Designing a minibinder against ALG13

The target is UDP-N-acetylglucosamine transferase subunit ALG13 from Protostomia, possibly a single domain of it.

Target sequence: MASRSRERLYVTVGTTKFDSLIKEIASSHILAALKKLGFCEVILQIGRGDYIPEDIELSANTPKVSYYRFKDSTASDIAQADLVICHAGAGSIMDALGAGKSVLVVINEELMGNHQIELAEKLAKESFLNYCTVSRLQESLESIDMSKLKPFPPGEPHKFVAYLDALLGFV

Starting binder: DAKYDLTYAALGALYIEEKVKDPKKRRKALAALLKKFAKKTKDPTLKKLFEKLAERVKSSDDPDETKKIQKELIKAI

Co-folded model of the target and the binder:
Amino acid sequence: MASRSRERLYVTVGTTKFDSLIKEIASSHILAALKKLGFCEVILQIGRGDYIPEDIELSANTPKVSYYRFKDSTASDIAQADLVICHAGAGSIMDALGAGKSVLVVINEELMGNHQIELAEKLAKESFLNYCTVSRLQESLESIDMSKLKPFPPGEPHKFVAYLDALLGFV
Amino acid sequence: DAKYDLTYAALGALYIEEKVKDPKKRRKALAALLKKFAKKTKDPTLKKLFEKLAERVKSSDDPDETKKIQKELIKAI
């Protein structure tokens, strides 16, 4: 059975700058680890980042890597992913979990000022997602058991985000 | 289920904090969100919590009130 040919990783940072995450994912060691785990394709949504992952060495031991800054919607890339890695933004978390995806949240320790870390920890304790820091990314990828994650609570996260946007005057 | 309502309310509160910079607009939005969840939830204890927090944020002039309420929602999970 050739299950590895269908393994897709989607990485999203929303509208933020998270260069340390994108650099780490694009490193040769992480790409090799992802290939060993069965990932054959990695899509990097890099947002406002300064780092451009263009100089990735192609080899049989790495997944195919592509990147982009923004699309009108992340929904298709999320729907096609087997694992979503995202920054600790509430919108990104709701989009990925609401689509029923396994999620690894990576904490940006350089961004402080709200309770993103505490919320990620609570959701991880409930087995809705996993979280890590950038420095622990490889360990987390190698230890994650996607079969142990609970389905996120029923609801329509896309409708909830739309309600929030309307409430805030964005639509 | 009460845990689901709390989780969505906490995520919504965080979303408001991330997207809105004006503390007065943050308080208005969070009050409306909490009132929505107070009407929606079937858990009487959670209904009382959402009503209490909605009234507190509505009547507050504290620019940090939305962060305090975020913390309380997350702790309640």

Every structure and outcome here is computed by prediction, not measured in an assay.

Should the binder carry Y4I+Y8V, its predicted affinity holds roughly steady. On its first helix, Ile4 trades the target's Pro154 for Phe128 and Phe152 while keeping Pro153, and Val8 keeps Phe152 and Phe160 but loses Gly155. Smaller nonpolar side chains seem adequate on this aromatic patch. The starting binder remains the working design.

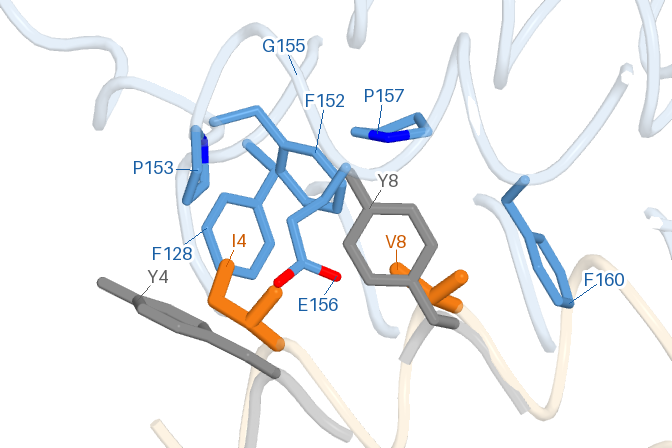
Y4I+Y8V near the target's Phe128, Phe152 and Phe160, with old side chains gray, new ones orange and target residues blue. Throughout, dashed lines are the polar contacts of just the one model drawn; only those that persist from model to model count as bonds in the text.

The swap K36E, on the second helix, is predicted to stabilize the complex. Lysine and glutamate both lie against the target's Tyr163, so the contacts do not explain the gain, though the reversed charge may suit the surroundings. This mutant becomes the working design.

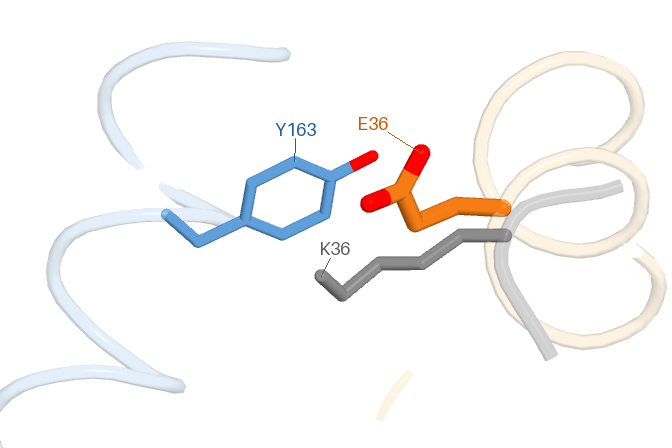
K36E beside the target's Tyr163.

Should K3N+E18K+A29E be made, predicted recognition deteriorates sharply. The mutant has no reliable placement on the target. The binder's Lys3 had a salt bridge to Glu126, Glu18 had hydrogen bonds to Gln116 and the Ala90 backbone, and Ala29 brushed Leu167 and Leu168. Lysine cannot accept hydrogen bonds as glutamate does, but any of these swaps could be responsible.

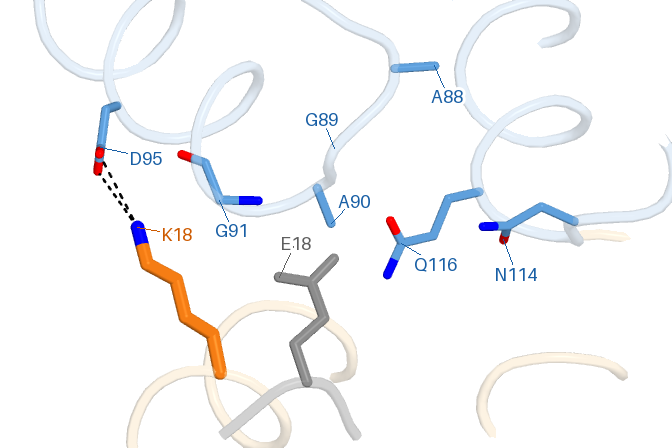
E18K near the target's Gly89, Ala90 and Gln116.

For T7V, computed binding is about level with the working design. The binder's Thr7 rests on the target's Phe152, whereas the similarly sized valine only grazes Phe152 and Leu123. The hydroxyl appears dispensable, but the swap is not kept.

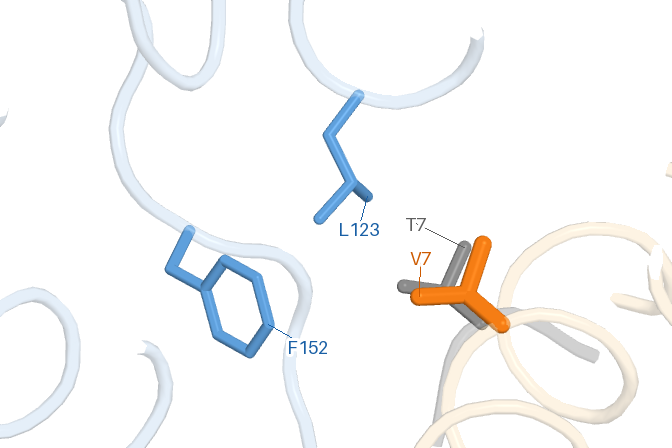
T7V beside the target's Leu123 and Phe152.

With A10I+L14D+L33I, the binder's predicted affinity falls. Ile10 makes fuller contact with the target's Leu119 than alanine did, but Asp14 leaves Leu119 and hydrogen-bonds to the Ala90 backbone. Ile33 keeps Tyr163 while losing Phe160 and Leu164. The new hydrogen bond may not repay the lost hydrophobic packing.

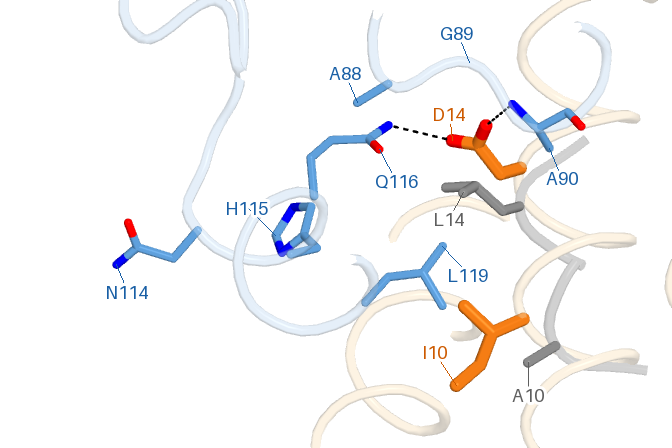
L14D and A10I near the target's Ala90, Gln116 and Leu119.

K67R leaves the modelled complex about as stable as before. This residue on the fourth helix hydrogen-bonds to the target's His115 through its backbone, which either side chain allows. The working design keeps lysine.

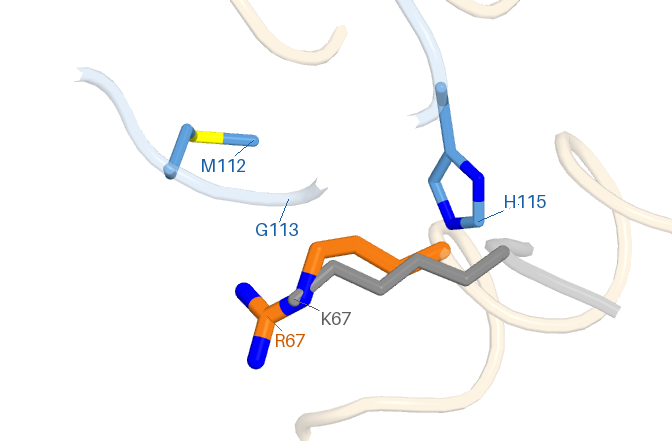
K67R beside the target's His115.

Should L14G+E36D be made, recognition is expected to deteriorate greatly. No trustworthy bound arrangement emerges. Glycine removes the side chain that met the target's Leu119 and tends to destabilize helices, while aspartate shortens the one that met Tyr163. Both mutants lacking the binder's Leu14 lose ground, although neither isolates it.

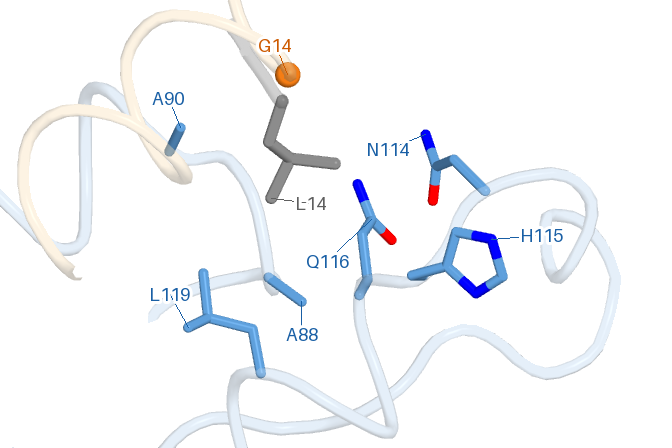
L14G, laid onto the earlier design's pose, near the target's Ala90, His115 and Leu119.

The computed result for Y8I+K25Q+I74V is a large loss of binding. Ile8 retains the target's Phe152 and Phe160, and position 25 has no lasting contact before or after. On the fourth helix, Val74 keeps Leu119 but loses His115 and Glu118. That shortening is a plausible cause, though the binder's Ile16 and Glu36 also lose their contacts.

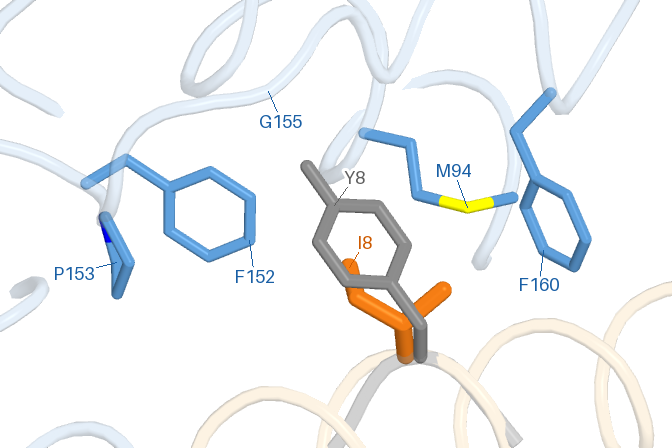
Y8I near the target's Phe152 and Phe160.

Should the binder carry E18F+V20I, its predicted affinity drops steeply. The mutant cannot be placed with confidence. Phenylalanine cannot make Glu18's hydrogen bonds to the target's Ala90 and Gln116, and isoleucine enlarges a loop residue that sat against Leu168. Both replacements of Glu18 accompany severe losses, suggesting that its polar contacts matter, though neither comes alone.

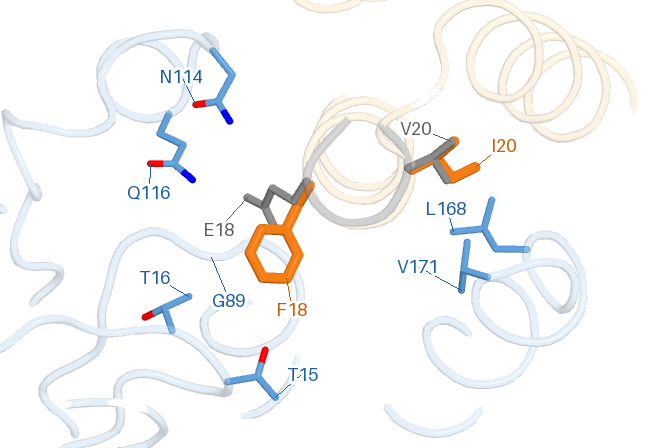
E18F+V20I, laid onto the earlier design's pose, near the target's Gly89, Gln116 and Leu168.

G12L+I16S+K25V destabilizes the predicted complex. Leu12 reaches the target's Met94 and Phe160, where glycine only skimmed Phe160 and Leu164. Ser16 meets Leu164 instead of Leu168, which Val25 now brushes. Meanwhile the binder's Tyr8 loses Phe160, and its Tyr15 loses Leu168 and a hydrogen bond to Asp165. Added bulk at position 12 may displace these neighbors.

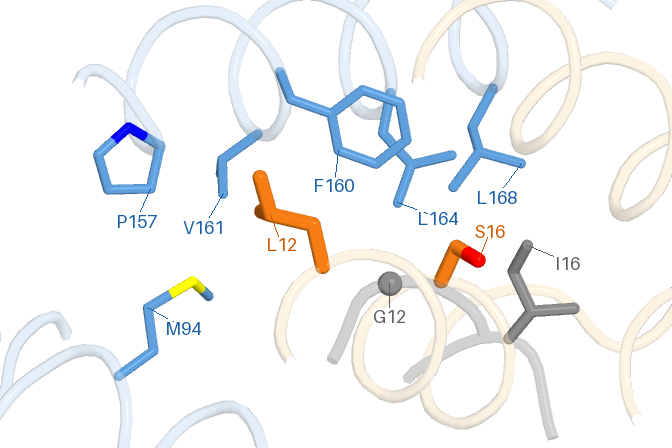
G12L and I16S near the target's Met94, Phe160, Leu164 and Leu168.

Should K19N be made, predicted recognition worsens. At the end of the first helix, Lys19 lightly touches the target's Leu168, whereas asparagine lies against Phe170. These contacts do not explain the loss, although asparagine is less favorable in helices and lacks the positive charge.

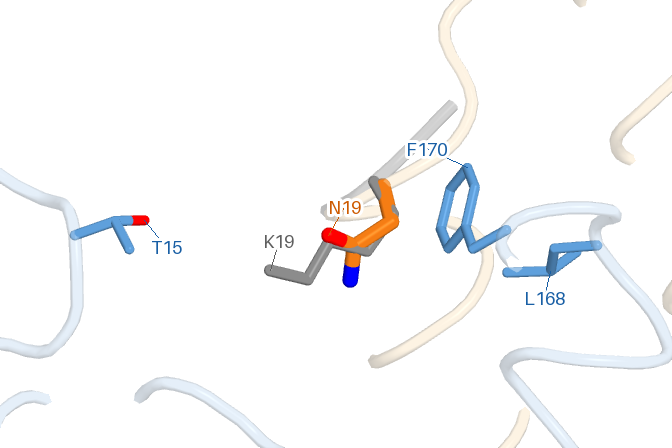
K19N near the target's Leu168 and Phe170.

For L11I+K25E, computed binding falls below that of the working design. Ile11 keeps the target's Met94 and Leu119 but loses Ala90, while position 25 still has no steady partner. The binder's Thr7 also loses Phe152, and its Tyr15 loses Val161. Isoleucine branches nearer the backbone than leucine and may fit less well, though the charge reversal could contribute.

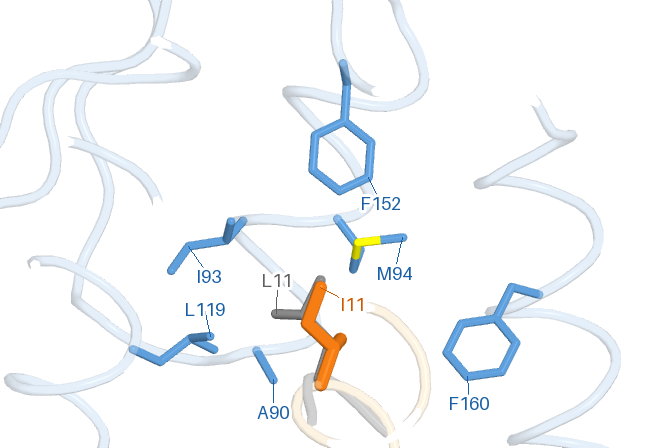
L11I among the target's Ala90, Met94 and Leu119.

With Y4H+Y8W+K21S, the binder's predicted affinity rises. His4 adds the target's Phe152 and Pro153 to the Phe128 contact that tyrosine makes in the working design. Trp8 keeps Phe152 and Phe160 and extends to Met94 and Gly98. Loop position 21 has no steady contact either way. The larger indole ring plausibly fills this hydrophobic site better, but its share is not isolated. All three swaps enter the working design.

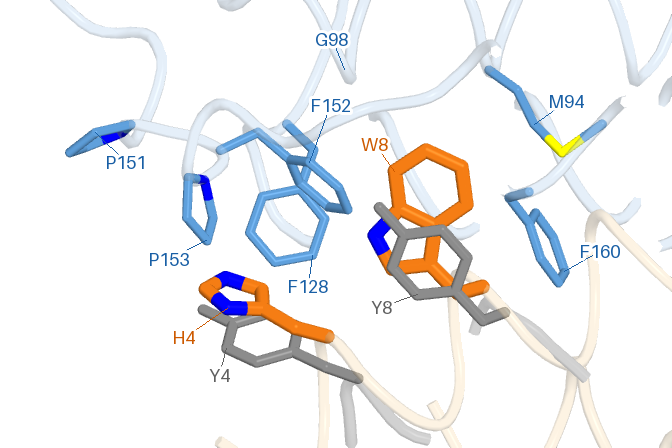
Y8W and Y4H near the target's Met94, Gly98, Phe128, Phe152 and Phe160.

T7V+Q70L is predicted to stabilize the complex. Val7 adds the target's Phe128 to threonine's contacts with Leu123 and Phe152, and Leu70 lies against His115 as glutamine did. The binder's Ala10 and Leu14 gain packing against Leu119. Since T7V alone changed little earlier, the gain may come from Leu70 or from valine's new neighbors, His4 and Trp8. Both swaps are carried forward.

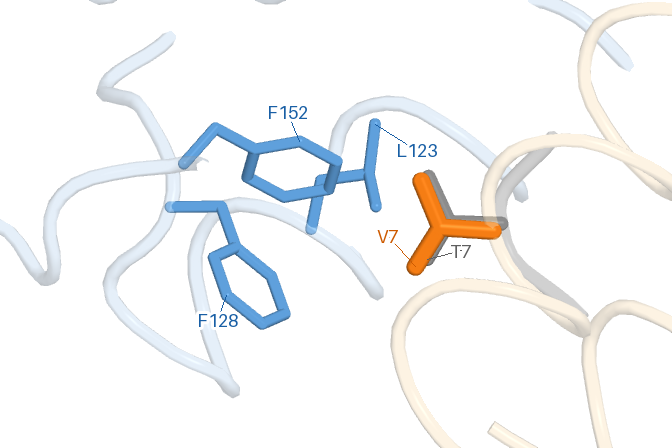
T7V beside the target's Leu123, Phe128 and Phe152.

Should L70F be made, predicted recognition continues essentially unaltered. Phenylalanine keeps the target's His115 and also reaches Leu119, but the extra contact brings no clear benefit. Leucine stays.

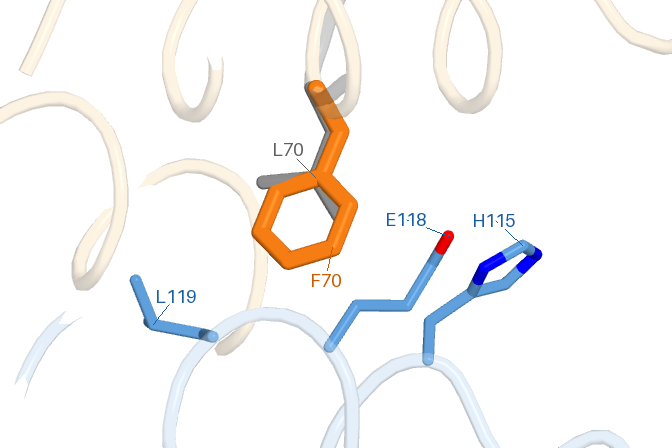
L70F near the target's His115, Glu118 and Leu119.

The best design overall carries Y4H+T7V+Y8W+K21S+K36E+Q70L. Its interface is modelled with confidence, and it is predicted to bind far better than the starting binder.

Final sequence: DAKHDLVWAALGALYIEEKVSDPKKRRKALAALLKEFAKKTKDPTLKKLFEKLAERVKSSDDPDETKKILKELIKAI

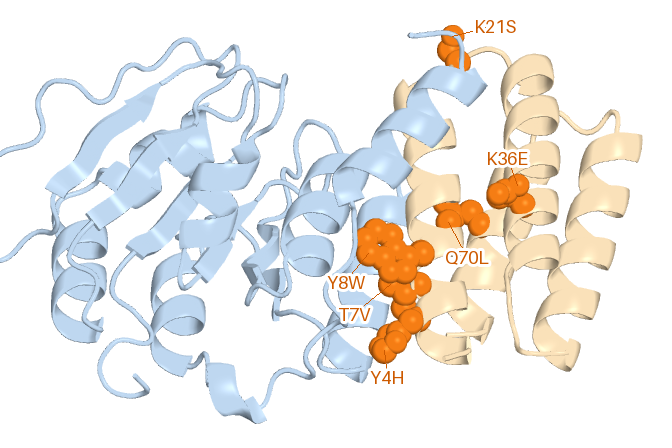
The whole final complex, with the target pale blue, the binder pale orange and the changed side chains as orange spheres.

The predictions favor a first helix that presents well-fitted, mostly hydrophobic side chains. The binder's His4, Val7 and Trp8 cover the target's aromatic patch of Phe128, Phe152 and Phe160, while its Leu11 and Leu14 meet Ala90 and Leu119. Polar anchors accompany this packing: the binder's Tyr15 hydrogen-bonds to Asp165, its Glu18 to Ala90 and Gln116, and its Lys3 pairs with Glu126. On the flanks, the predictions favor Glu36 against the target's Tyr163, Leu33 against Phe160 and Leu164, leucine or phenylalanine at 70 against His115, and Ile74 against Glu118 and Leu119.

They disfavor asparagine at binder position 19. Less certainly, because these swaps come in groups, they disfavor replacing Glu18, putting glycine or aspartate at 14, adding bulk at 12, using isoleucine at 11 or 33, and shortening the side chains at 16, 36 or 74.